Client: The target is a plasmid stabilization protein from Microbacteriaceae, and the binder is a 69-residue minibinder.

Target sequence: MSRRVVPTARAREDVERAINHYASEGADLAALGFIDALADAHALLADHPSIGSTRLTAEVGLPEFRTLPLQRYPYLLVTADEADAVRIIRVLHTSRDIPAELRARS

Starting binder: DLLEFIDEAEEKFAEIIKKFPGTGKLIELAKKALEEAKSPKDPKEALEAFQELQRILSKLRLLHKILHD

Consultant: Every structure and binding effect discussed here is computed; none of these binders has been made or tested.

Client: Start with isoleucine 56 to threonine. Ile56 is on the binder's helix 3 and packs against the target's Leu32. Does the mutation weaken the predicted interaction between the binder and the target?

Consultant: Yes, it is predicted to weaken the interaction, so the starting design stays the current lead. Thr56 only grazes Leu32, and the binder's Thr23, Leu29 and Lys59 each lose a contact too. Probably the smaller, more polar side chain covers greasy Leu32 less well.

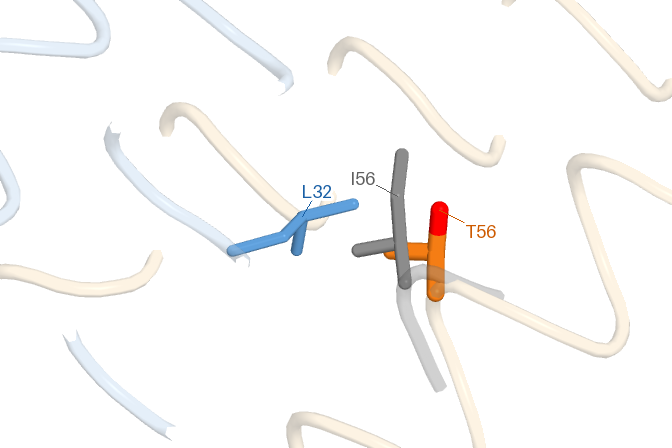
Isoleucine 56 to threonine, with the old side chain in gray, the new one in orange and the target's Leu32 in blue. Throughout, dashed lines are the polar contacts of just the one model drawn; the discussion ignores those that don't recur across predictions.

Client: Suppose proline 21 to alanine were introduced into the binder. Pro21 is in the loop before helix 2 and has no steady contact with the target. What would happen to its binding?

Consultant: Probably little change at all, by the predictions, and the lead is kept. Ala21 has no steady contact either. Leu29 and Lys59 each lose one, but a residue that doesn't touch the target plausibly has little direct say in binding.

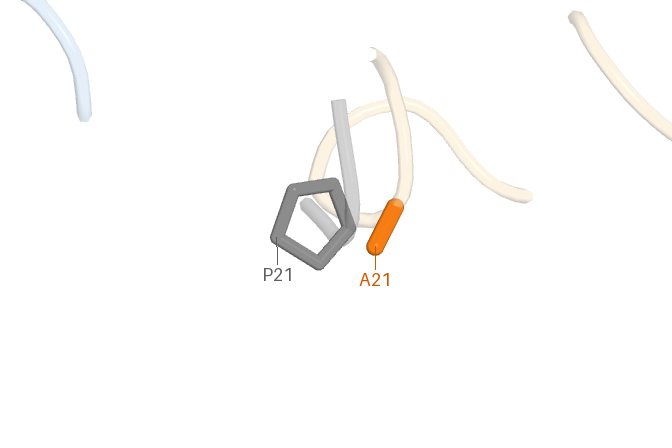
Proline 21 to alanine, with no target residue close enough to be drawn.

Client: Next, two mutations together: threonine 23 to alanine and leucine 29 to isoleucine. Thr23, in the same loop, packs on the target's Glu16; Leu29, on helix 2, packs on Ala23 and Asp28. Does the pair improve binding, or is it a liability?

Consultant: It improves predicted binding, and both mutations are carried into the new current lead. Ala23 lies lightly against the target's Glu16, Ile19 and Asn20, while Ile29 touches Ala23 and Asp28 only loosely. Elsewhere, Gly22 gains a backbone hydrogen bond to Glu16, and Leu67 reaches Pro7. Those gains may explain the result, but the pair can't be split into separate credits.

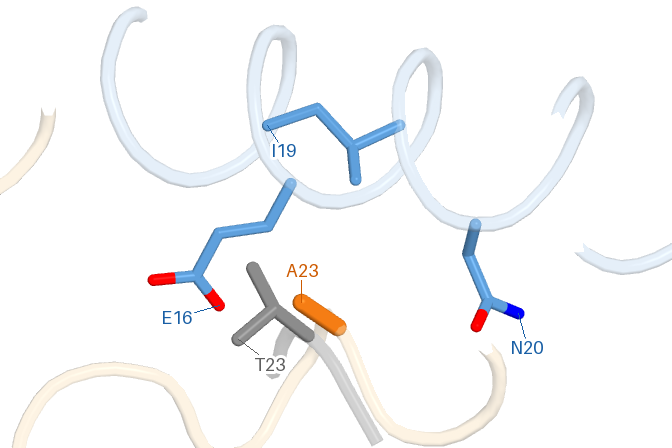
Threonine 23 to alanine, with the target's Glu16, Ile19 and Asn20.

Client: Rate leucine 62 to arginine: helps, hurts, or neutral? Leu62 is on helix 3, packed against the target's Ile35 and Ala39.

Consultant: Hurts, and badly, according to the prediction; the lead stands. Arg62 forms a salt bridge with the target's Asp36 and still packs on Ala39, but contact with Ile35 is gone. The likely reason is that one salt bridge doesn't repay putting a charge where a greasy side chain was buried.

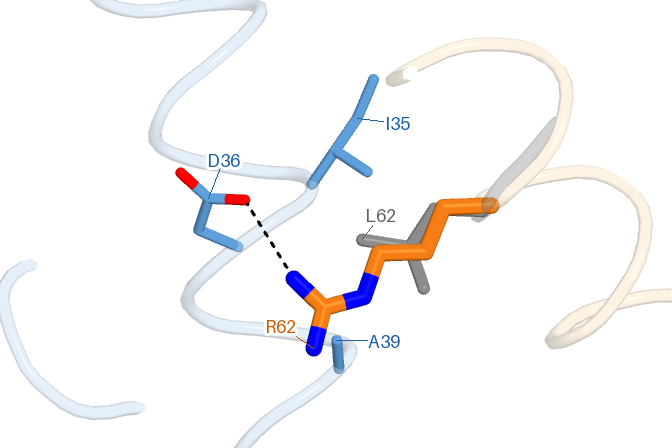
Leucine 62 to arginine, with the target's Ile35, Asp36 and Ala39.

Client: Does isoleucine 56 to threonine weaken the predicted interaction in the new lead, where Ile56 still packs on Leu32?

Consultant: Yes, and here the predicted loss is large, so the lead is unchanged. Thr56 again only skims Leu32. Ile29 now packs on Asp28, but the backbone hydrogen bonds from Gly22 to Glu16 and from Gly24 to Asn20 disappear, as does Leu67's contact with Pro7. The same inference fits: threonine is a poor greasy partner for Leu32.

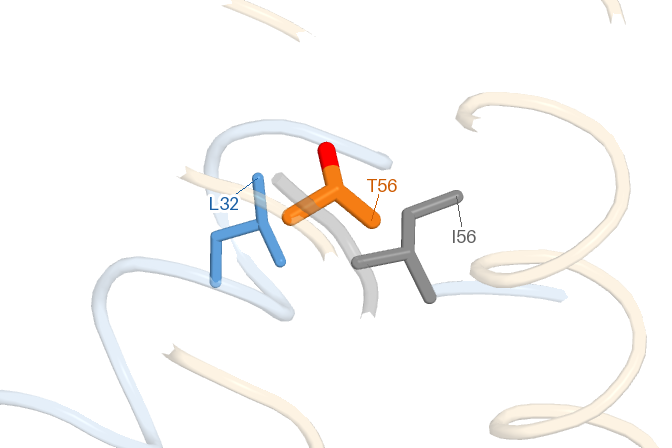
Isoleucine 56 to threonine in the updated lead, with the target's Leu32.

Client: Suppose lysine 59 to arginine were introduced. Lys59, on helix 3, packs on the target's Leu32, Ile35 and Asp36, and forms a salt bridge with Asp36. What would happen to binding?

Consultant: Little or no change is predicted, and the lead keeps its lysine. Arg59 makes the same contacts, salt bridge included. Both side chains are long and positively charged, which probably makes them interchangeable beside an aspartate.

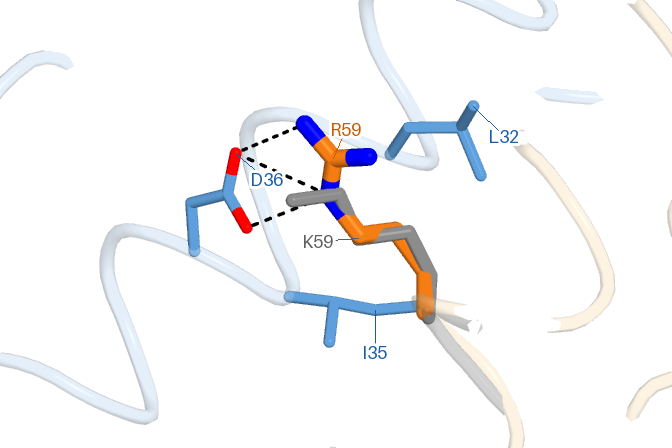
Lysine 59 to arginine, with the target's Leu32, Ile35 and Asp36.

Client: Now lysine 25 to threonine with aspartate 69 to asparagine. Lys25, at the start of helix 2, has a backbone hydrogen bond to the target's Asn20 and packs on Asn20, Ala23 and Ser24. Asp69, at the chain's end, just brushes Arg4. Does the pair improve binding, or is it a liability?

Consultant: It's a serious liability in the predictions, and neither mutation is kept. Thr25 retains only the packing on Ala23, and Asn69 has no steady contact. Gly24's hydrogen bond to Asn20 and Leu67's contact with Pro7 also go. Lost coverage by the shorter residue 25 may matter, but this variant alone can't say which mutation is responsible.

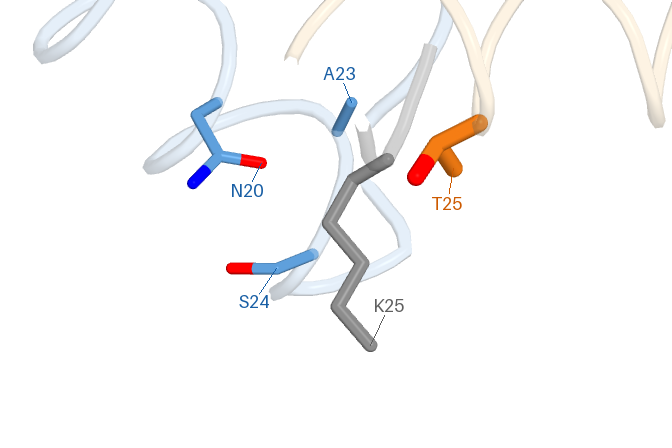
Lysine 25 to threonine, with the target's Asn20, Ala23 and Ser24.

Client: Then rate lysine 25 to threonine on its own, against the same Lys25 contacts: helps, hurts, or neutral?

Consultant: Hurts, again by a wide predicted margin; the lead remains. Thr25 keeps the backbone hydrogen bond to Asn20 and the packing on Ala23, but its side chain no longer covers Asn20 or Ser24. Gly22 loses its bond to Glu16, though Ile29 gains packing on Asp28. So this mutation is damaging by itself, probably because threonine is too short to replace lysine's reach.

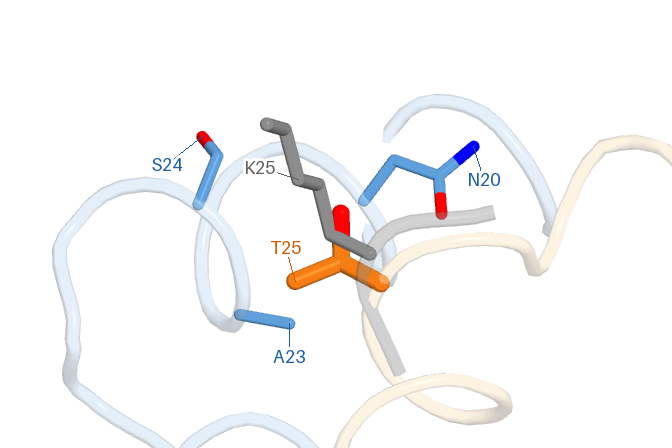
Lysine 25 to threonine as a single mutation, with the target's Asn20, Ala23 and Ser24.

Client: Does lysine 19 to histidine weaken the predicted interaction? Lys19 is near the end of helix 1 and comes only marginally close to the target's Glu16.

Consultant: No, the interaction is predicted to tighten, and His19 joins Ala23 and Ile29 in the new current lead. Yet His19 has the same marginal contact with Glu16, and nothing else at the interface changes noticeably. The contacts don't explain the gain.

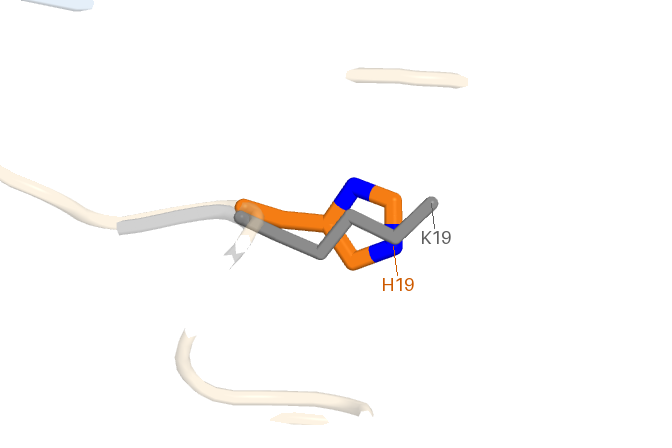
Lysine 19 to histidine, with no target residue close enough to be drawn.

Client: Suppose leucine 62 to isoleucine were introduced, with Leu62 packed on Ile35 and Ala39 as before. What would happen to binding?

Consultant: It would probably stay about the same, so the lead retains leucine. Ile62 still packs on Ile35 but gives up Ala39. The two side chains are equally greasy and the same size, which likely accounts for the tolerance.

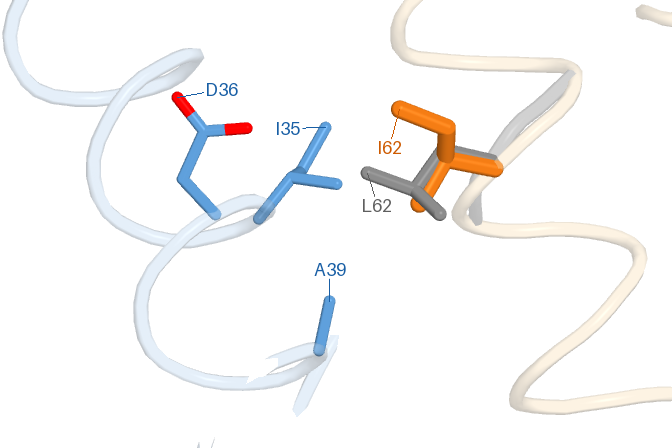
Leucine 62 to isoleucine, with the target's Ile35, Asp36 and Ala39.

Client: What about proline 21 to serine together with leucine 62 to phenylalanine? Pro21 now lightly touches Glu16, and Leu62 packs on Ile35 and Ala39. Does the pair improve binding, or is it a liability?

Consultant: It's a liability, with a large predicted loss, and the lead is untouched. Ser21 has no steady contact. Phe62 packs on Leu38, Ala39 and His42 but leaves Ile35. Gly22's backbone hydrogen bond moves from Glu16 to Asn20, and Lys25's bond to Asn20 is lost. The larger aromatic ring may disturb the fit, but the two mutations aren't separated.

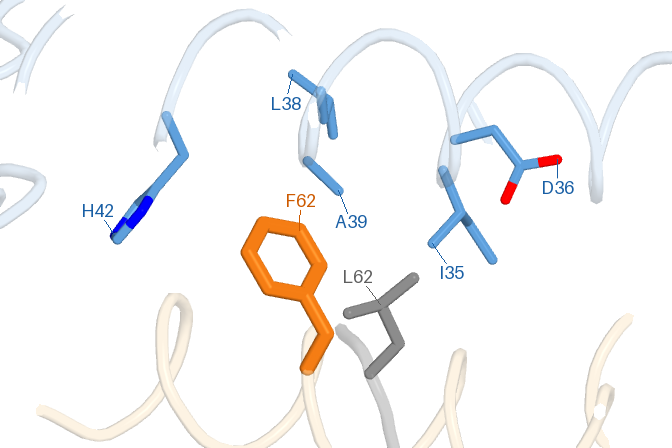
Leucine 62 to phenylalanine, with the target's Ile35, Asp36, Leu38, Ala39 and His42.

Client: Rate leucine 62 to phenylalanine paired with isoleucine 66 to threonine. Ile66, also on helix 3, packs on the target's Leu38, Ala39 and His42. Helps, hurts, or neutral?

Consultant: Hurts, and the predicted drop is large; both mutations are dropped. Phe62 touches Ile35, Leu38, Ala39 and His42, while Thr66 only brushes Pro7 and His42. The backbone hydrogen bonds from Gly22, Gly24 and Lys25 all vanish. Losing a greasy side chain at 66 is a plausible cause, but the blame can't be divided.

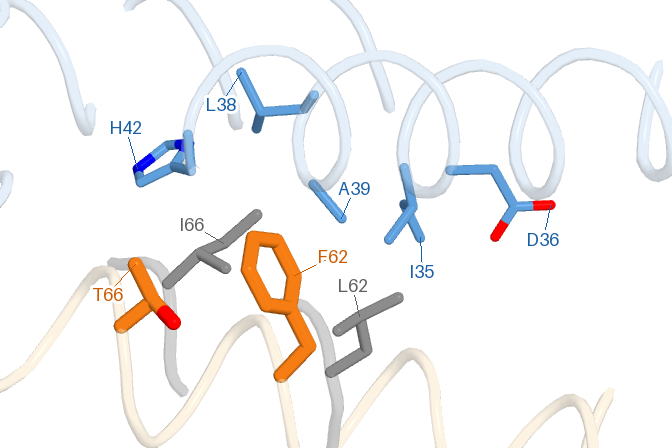
Leucine 62 to phenylalanine and isoleucine 66 to threonine, with the target's Ile35, Asp36, Leu38, Ala39 and His42.

Client: Does alanine 23 to arginine with leucine 63 to threonine weaken the predicted interaction? Ala23 rests lightly on Glu16, Ile19 and Asn20; Leu63, on helix 3, packs on Ile19 and Ile35.

Consultant: Yes, it is predicted to weaken the interaction greatly, and the lead holds. Arg23 finds no steady contact, and Thr63 barely meets Ile35. Gly22 and Gly24 lose their backbone hydrogen bonds. Thr63 probably offers too little greasy surface for the two isoleucines, though Arg23 may share the fault.

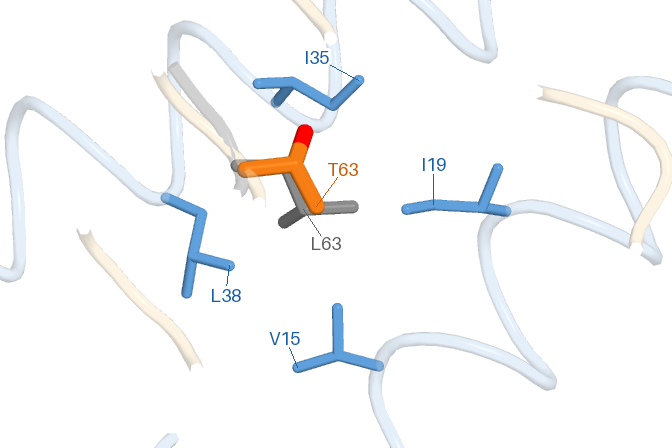
Leucine 63 to threonine, with the target's Val15, Ile19, Ile35 and Leu38.

Client: Suppose lysine 59 to arginine were combined with aspartate 69 to asparagine. Lys59 has its packing and its salt bridge with Asp36; Asp69 has no steady contact in this lead. What would happen to binding?

Consultant: Probably little change, on the computed ranking, and the lead stays as it is. Arg59 keeps the salt bridge and the packing on Leu32 and Ile35, and Asn69 remains free of the target. Preserving the positive charge beside Asp36 likely matters most.

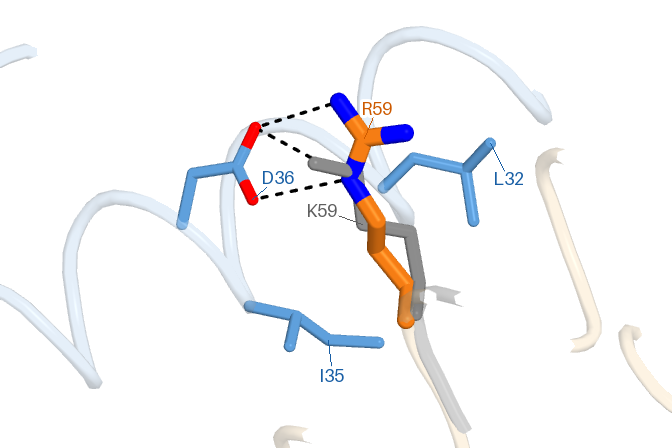
Lysine 59 to arginine, from the variant that also changes residue 69, with the target's Leu32, Ile35 and Asp36.

Client: Arginine 55 to leucine: Arg55, on helix 3, makes only slight contact with Leu32. Does the mutation improve binding, or is it a liability?

Consultant: Neither; it's predicted to be neutral, and the arginine stays. Leu55 does pack on Leu32, as one greasy residue against another should, but the added contact brings no predicted gain. Perhaps it adds little because Ile56 already covers Leu32.

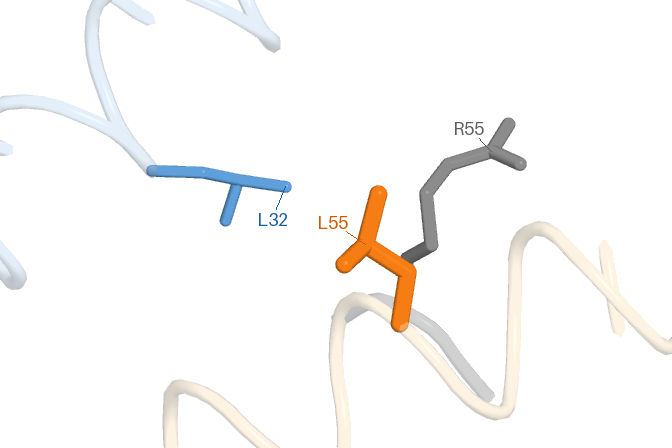
Arginine 55 to leucine, with the target's Leu32.

Client: Rate glutamate 52 to glutamine with isoleucine 66 to tyrosine. Glu52, on helix 3, sits near the target's Asp28, a like charge; Ile66 packs on Leu38, Ala39 and His42. Helps, hurts, or neutral?

Consultant: Hurts, by a large predicted margin, so the lead is retained. The model can't place this variant on the target with any confidence, so there are no new contacts to read and no way to tell which mutation does the harm.

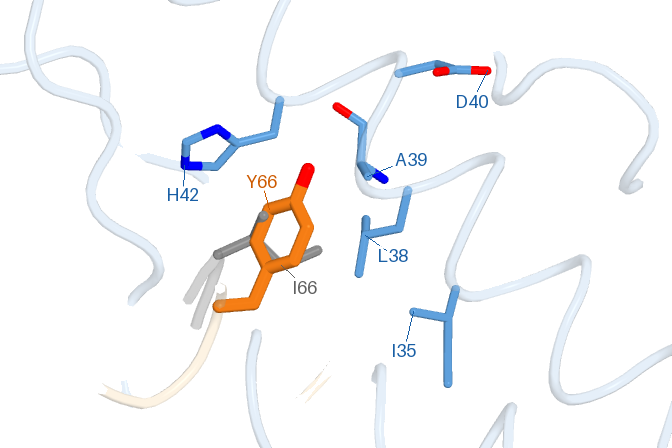
Isoleucine 66 to tyrosine, laid onto the earlier design's pose, with the target's Ile35, Leu38, Ala39, Asp40 and His42.

Client: Does alanine 23 to methionine with leucine 67 to tyrosine weaken the predicted interaction? Ala23 has its light contacts with Glu16, Ile19 and Asn20; Leu67, near the end of helix 3, packs on Pro7, Arg12 and Val15.

Consultant: Yes, it is predicted to weaken it, and neither mutation is adopted. That is despite added contacts: Met23 packs on Glu16 and Ile19, and Tyr67 keeps all three of leucine's partners while its side chain hydrogen-bonds to Arg12's backbone. Leu63 does lose Ile19, but the contacts don't clearly explain the result.

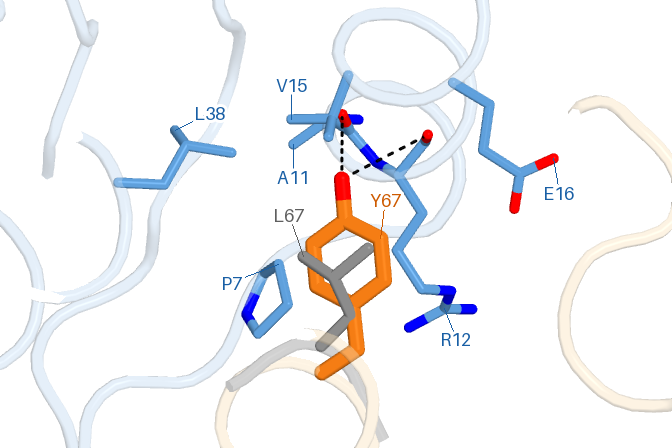
Leucine 67 to tyrosine, with the target's Pro7, Ala11, Arg12, Val15, Glu16 and Leu38.

Client: Suppose isoleucine 56 to threonine were introduced into this lead, which has His19 and where Ile56 still packs on Leu32. What would happen to binding?

Consultant: It would probably weaken, and the lead keeps isoleucine. Thr56 barely reaches Leu32, and Leu26 loses its packing there as well. Ala23 packs more firmly on Glu16, but that doesn't rescue the prediction. Weaker greasy cover over Leu32 remains the likeliest reason.

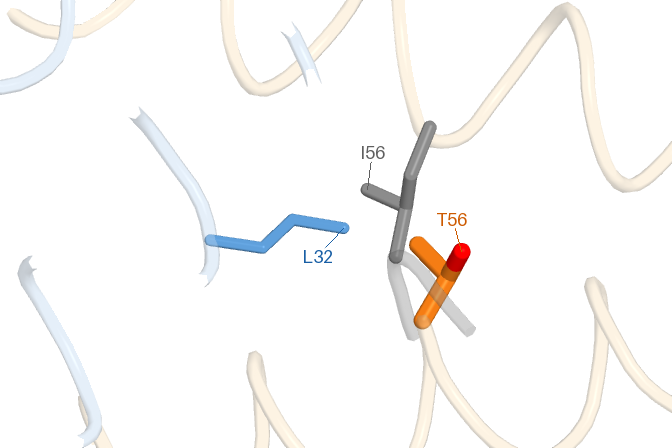
Isoleucine 56 to threonine in the lead carrying His19, with the target's Leu32.

Client: Which design is the overall best, then?

Consultant: The lead with lysine 19 to histidine, threonine 23 to alanine and leucine 29 to isoleucine. It is predicted to bind far better than the starting design.

Final binder: DLLEFIDEAEEKFAEIIKHFPGAGKLIEIAKKALEEAKSPKDPKEALEAFQELQRILSKLRLLHKILHD

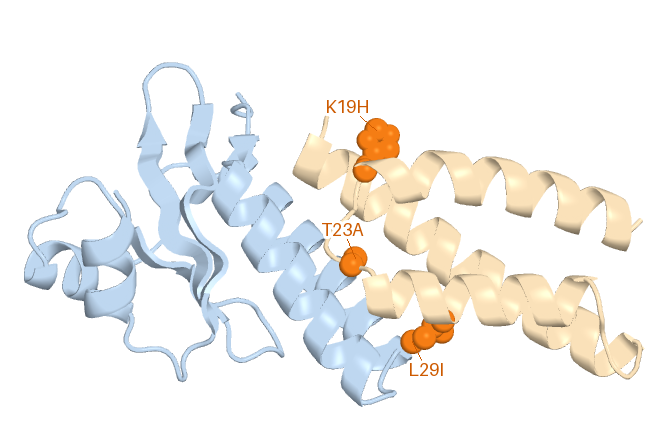
The whole final complex, with the target in pale blue, the binder in pale orange and the side chains that differ from the start as orange spheres.

Client: What does this target want from a binder?

Consultant: The predictions favor a greasy face on helix 3, set against the target's helices. Ile56 should stay greasy over Leu32: threonine loses in every lead tried. Position 62 accepts leucine or isoleucine against Ile35, but not arginine; phenylalanine fares badly only in pairs, so its own effect is unsettled. Leu63, Ile66 and Leu67 look worth keeping greasy, though their replacements were also tested only in pairs.

Charge belongs at the edge. Position 59 wants a long, positive side chain, lysine or arginine, to meet Asp36. Lys25 should keep its reach over Asn20, Ala23 and Ser24; threonine is costly there even alone. In the loop, small Ala23 is favored, but its gain arrived with Ile29, and arginine and methionine failed there only alongside other mutations. His19 helps for reasons the contacts don't show.

Avoid burying a charge at 62 or trimming the greasy contacts, and don't assume that more contacts mean tighter predicted binding: Leu55 adds packing without a gain. Positions 21 and 55 tolerate the single changes tried, so they are poor places to look for large improvements.